The target was a peptidase from Actinomycetes.

Target sequence: MRARRRAARGPLALPGPLSPASVPAHRTPREEFDHLVAGVLAPLEKHFDAEPDEVEVVVEDVPLLPADWTDEVPLSNLSRRGDVALVVLYRRPLTDRCTSRVELEDRVWDVVLHRLAEVWQVSPDDLDPR

Starting minibinder sequence: GEEKLRRLEELEREMERLFREAEEDPERQREIKKEIVRVFKEFMEVAGLEIPPQAQAHIDLVEGGGKPNLELMKYVILYAAETVIEEERARLAQ

All structures and binding effects here were computed rather than measured, and may be mistaken.

The first variant was Y75→R/E86→M. Binder Y75 lay against target V62, V73, R92 and P93 and hydrogen-bonded to D96, while binder E86 grazed target P29. Predicted binding was weaker, so the starting design remained the template, the best design so far, on which each variant was built. R75 formed a salt bridge with target D96 but left V62 and V73, and M86 met target T28 and P29. Losing the ring's hydrophobic contacts may have outweighed these additions.

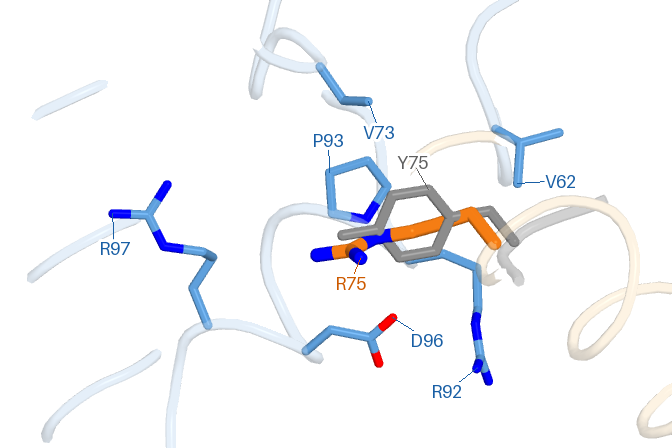
Y75→R beside target V62, V73, R92, P93 and D96, with the old side chain gray, the new one orange and target residues blue. These views use one predicted model apiece and draw its polar contacts as dashes; the discussion ignores those that don't recur across predictions.

Q54→M replaced a helix 3 glutamine that touched target L64 and hydrogen-bonded to the backbone of P63. Computed binding hardly moved, and the template was kept. Methionine preserved the L64 contact without the hydrogen bond, suggesting that the bond contributed little.

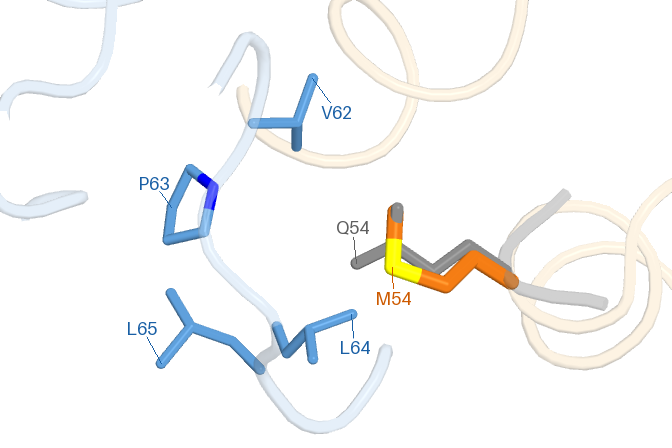
Q54→M near target P63 and L64.

In L72→W/K74→R, both on helix 4, the leucine had rested on target L65 and the lysine had only brushed D96. The pair was expected to hurt and was dropped. W72 reached target P63, L65, A67 and V73 and bonded to the backbone of P66, while R74 stayed peripheral. However, the binder shifted, and its N69 lost hydrogen bonds to target A67 and W69, gaining one to D71. Accommodating the indole probably disturbed the neighboring fit.

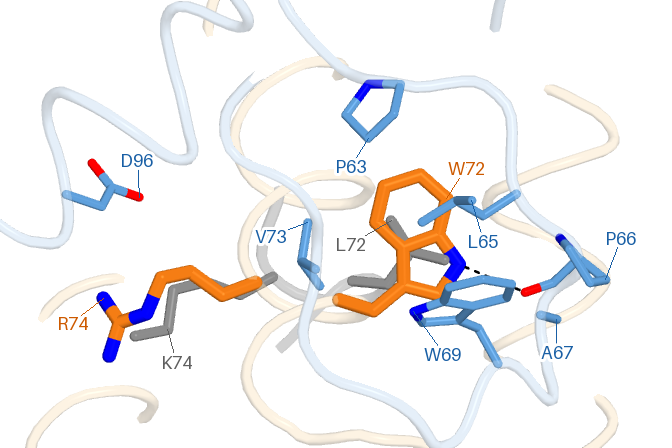
L72→W/K74→R with target P63, L65, P66, A67, V73 and D96.

P68→M/N69→H altered the binder loop before helix 4. P68 sat at the edge of target A67 and D68, and N69 hydrogen-bonded to the backbone of target A67 and W69. The predicted loss was large, and the template stayed. No reliable bound arrangement emerged, so new contacts could not be read. The loop may need proline's rigidity, asparagine's bonding geometry or both.

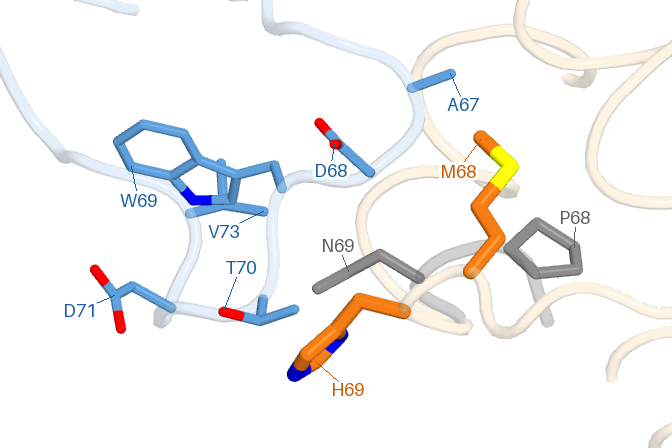
P68→M/N69→H beside target A67, D68, W69 and D71.

L61→R/L72→D exchanged two leucines, the first lying against target A67 and D68, the second against L65. Computed binding went down sharply, and both leucines were retained. The variant could not be placed on the target with confidence. Burying aspartate beside a hydrophobic side chain is usually costly, although the arginine could also have been responsible.

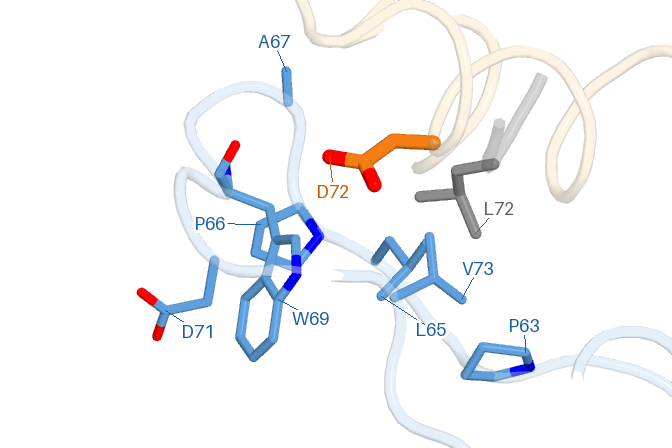
L72→D among target P63, L65, P66 and V73.

Next came H58→L/L61→F on helix 3, where both original residues touched target A67 and L61 also touched D68. Predicted binding was about the same, leaving the template in place. The new side chains kept those partners, while binder N69 traded its hydrogen bonds to target A67 and W69 for one to D71. These two positions appeared to accept other hydrophobic shapes.

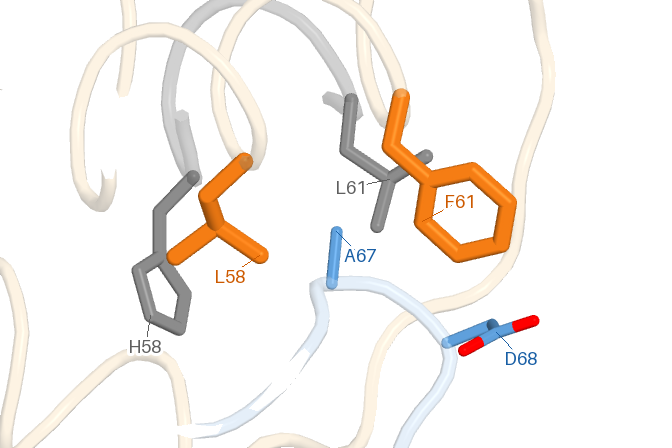
H58→L/L61→F next to target A67 and D68.

A57→D changed a helix 3 alanine that scarcely reached target A67. This replacement was expected to help, and it entered the template. The aspartate made equally little contact, so the contacts did not explain the gain.

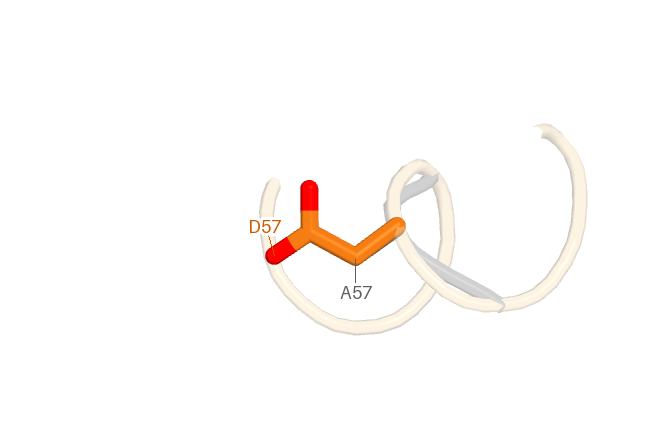
A57→D, with the old binder laid onto the new pose and no target residue near enough to draw.

P68→L/Y75→G removed the loop proline bordering target A67 and D68, along with the tyrosine that spanned target V62, V73, R92, P93 and D96. Predicted binding was far weaker, and the pair was discarded. There was no trustworthy pose to inspect. Glycine offers none of the ring's surface and tends to destabilize helices, which made it a plausible cause, though the proline's share could not be separated.

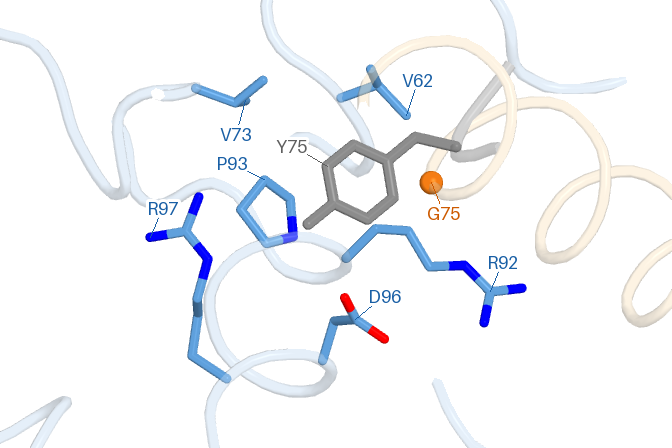
Y75→G laid onto the earlier design's pose, with target V62, V73, R92, P93 and D96.

L72→M stood alone, at a leucine that now touched both L65 and V73 of the target. The result was a predicted loss, so leucine stayed. Methionine met the same two residues, but the binder's position shifted. Its flexible, unbranched chain may have seated helix 4 less precisely.

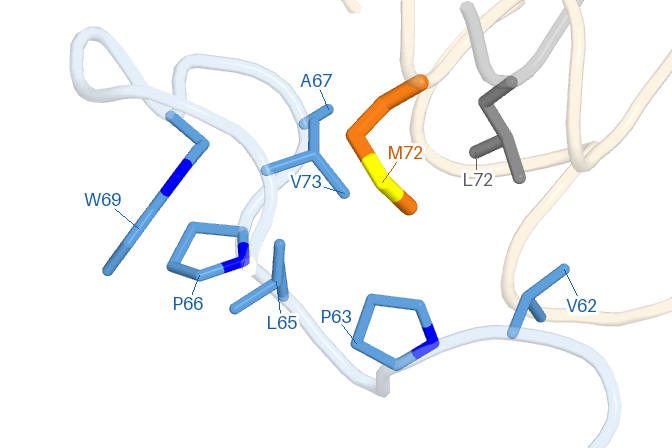
L72→M near target L65 and V73.

K33→L/D57→E combined a helix 2 position lacking any consistent target contact with the aspartate that just skimmed target A67. Computed binding went up substantially, and both replacements were carried forward. E57 now rested on A67, while L33 remained out of steady contact. Elsewhere, binder Y79 gained contacts with target A3 and V62, and binder E82 added a salt bridge to R91. Glutamate's extra methylene may have supplied useful reach, but an effect of L33 on the binder's fold could not be excluded.

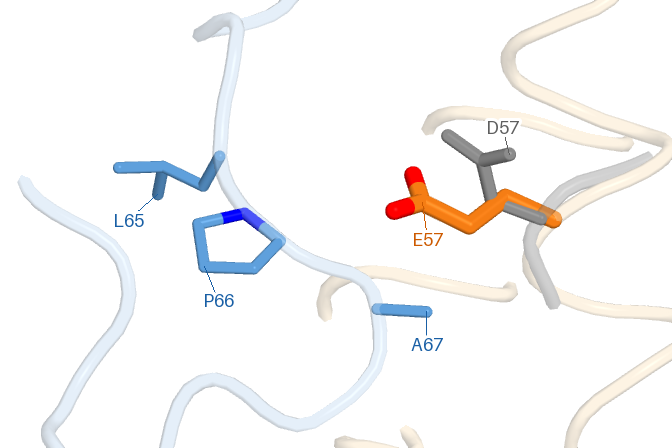
D57→E beside target L65, P66 and A67.

Before L72→F/E86→I, the leucine contacted target L65 and V73, and the glutamate touched target T28 and paired with R30. The prediction was essentially unchanged, and neither replacement was adopted. F72 added target V62, P63 and P66 to its partners, while I86 touched T28 and P29 but gave up the salt bridge. Broader packing may have offset the lost charge pair, or neither may have mattered much.

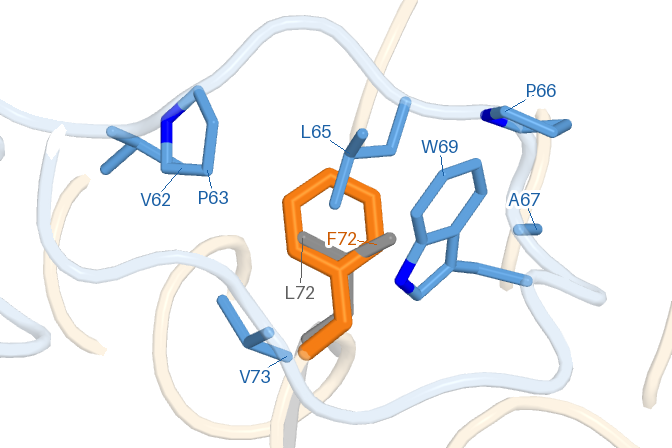
L72→F among target V62, P63, L65, P66 and V73.

E82→W replaced the helix 4 glutamate that formed salt bridges with target R91 and R92. It was expected to hurt badly, and the template kept E82. Tryptophan found no lasting contact, and binder T83 and E86 both lost their bonds to target R30. This single replacement suggested that the carboxylate held its part of the helix against the target's arginine cluster.

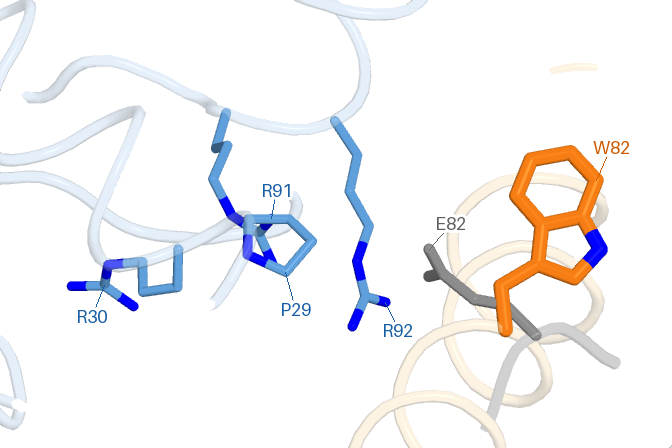
E82→W with target P29, R30, R91 and R92.

In I59→V/Y79→N, the isoleucine had no regular target partner, whereas the tyrosine touched target A3, D61, V62 and R92 and hydrogen-bonded to D61. Predicted binding was stronger, making this variant the template. N79 hydrogen-bonded to target R30 and R91 while still touching D61 and V62, and the backbone of binder L78 gained a bond to R92. A compact amide probably suited the arginines better than a bulky ring, though V59, still without a steady contact, might have contributed indirectly.

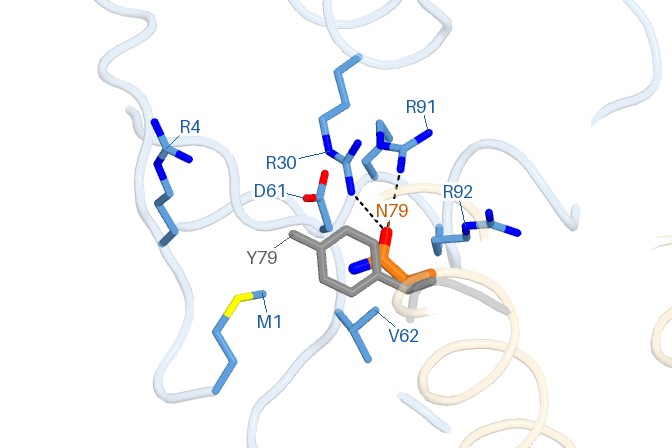
Y79→N among target R30, D61, V62, R91 and R92.

E71→R/V76→D changed two helix 4 residues. E71 touched target V73 and paired with R97, close to the like-charged D96, while V76 grazed target V62. Computed binding stayed about level, and the template was unchanged. R71 now faced the like charge of target R97, and D76 remained marginal. Binder N79 gained a hydrogen bond to R92, but binder Q54 and E57 lost contacts along the target loop. The salt bridge to R97 seemed dispensable, perhaps because nearby D96 had offset its value.

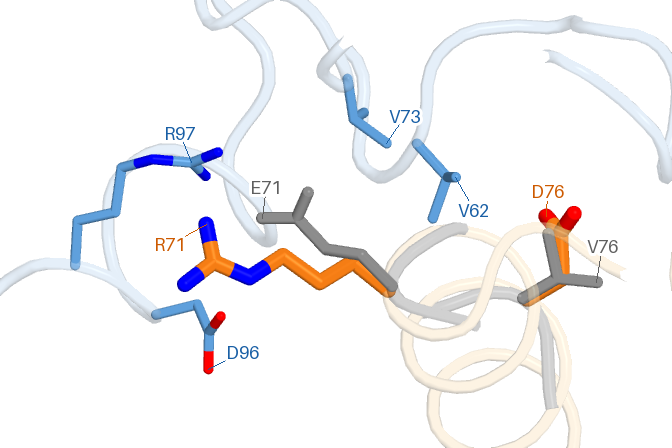
E71→R/V76→D near target V62, V73, D96 and R97.

Q54→V/H58→S shortened the glutamine that engaged target P63 and L64 and the histidine that lay on A67. There was no clear predicted gain or loss, so the template stood. Both new side chains fell almost out of contact, and binder E71 left target V73. Positions 54 and 58 again appeared to bear little load.

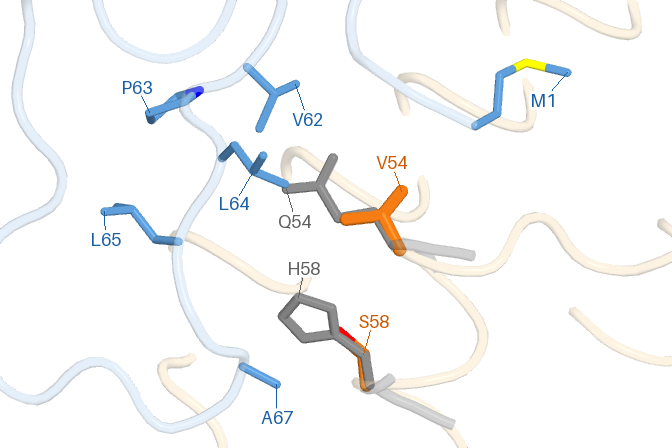
Q54→V/H58→S beside target P63, L64 and A67.

E57→L replaced a glutamate that by then touched target P66 and A67 and hydrogen-bonded to the A67 backbone. Predicted binding held roughly steady, and E57 was retained. Leucine only brushed A67, while binder Y75 gained a hydrogen bond to target R97 and binder E82 met P29. Those additions may have compensated, but the result cautioned against crediting the earlier large gain to glutamate's contacts alone.

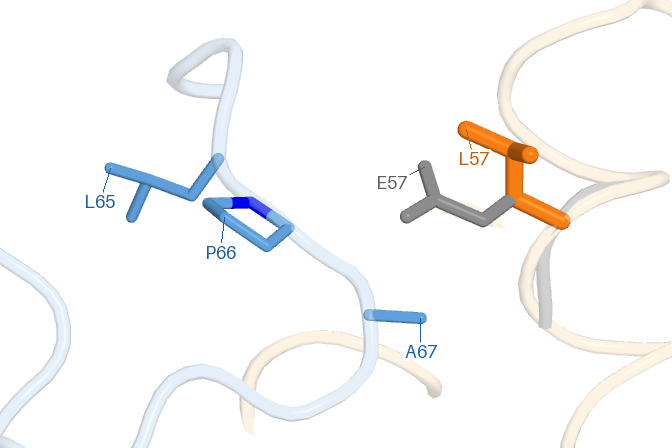
E57→L near target L65, P66 and A67.

The best design overall carried K33→L/A57→E/I59→V/Y79→N. Its predicted binding was far stronger than that of the starting design, and its interface was modelled with confidence.

Final sequence: GEEKLRRLEELEREMERLFREAEEDPERQREILKEIVRVFKEFMEVAGLEIPPQAQEHVDLVEGGGKPNLELMKYVILNAAETVIEEERARLAQ

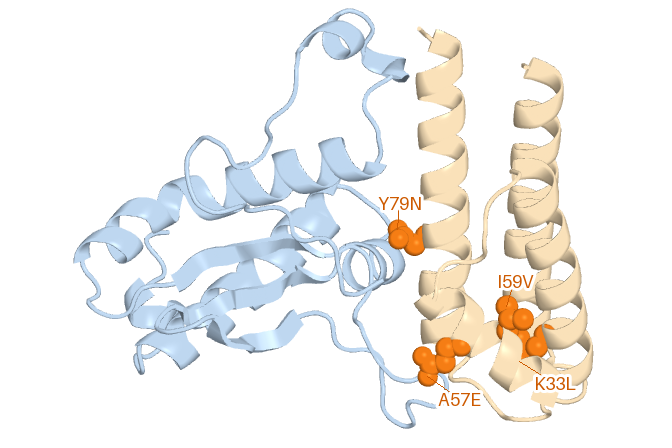
The final complex, with the target pale blue, the binder pale orange and side chains that differ from the start as orange spheres.

Taken together, the predictions favored a helix 4 with two kinds of surface. Toward target R30, R91 and R92, they favored acidic and compact polar side chains, most clearly E82, accompanied by N79, T83 and E86. Toward target V62, L65, V73 and P93, they favored leucine at binder position 72 and tyrosine at 75, with phenylalanine tolerated at 72 in one pairing. They also favored keeping the binder's P68 and N69 beside the target loop backbone. Helix 3 was more permissive: positions 54 and 58 accepted varied side chains, 57 took glutamate or leucine, and 61 took leucine or phenylalanine.

The clearest things to avoid were tryptophan at 82 and methionine at 72. Paired replacements also argued against removing the ring at 75, rewriting the binder loop, putting tryptophan at 72, or placing charges at 61 and 72. Extra contacts alone did not ensure a predicted gain, particularly when the binder had to shift to make them.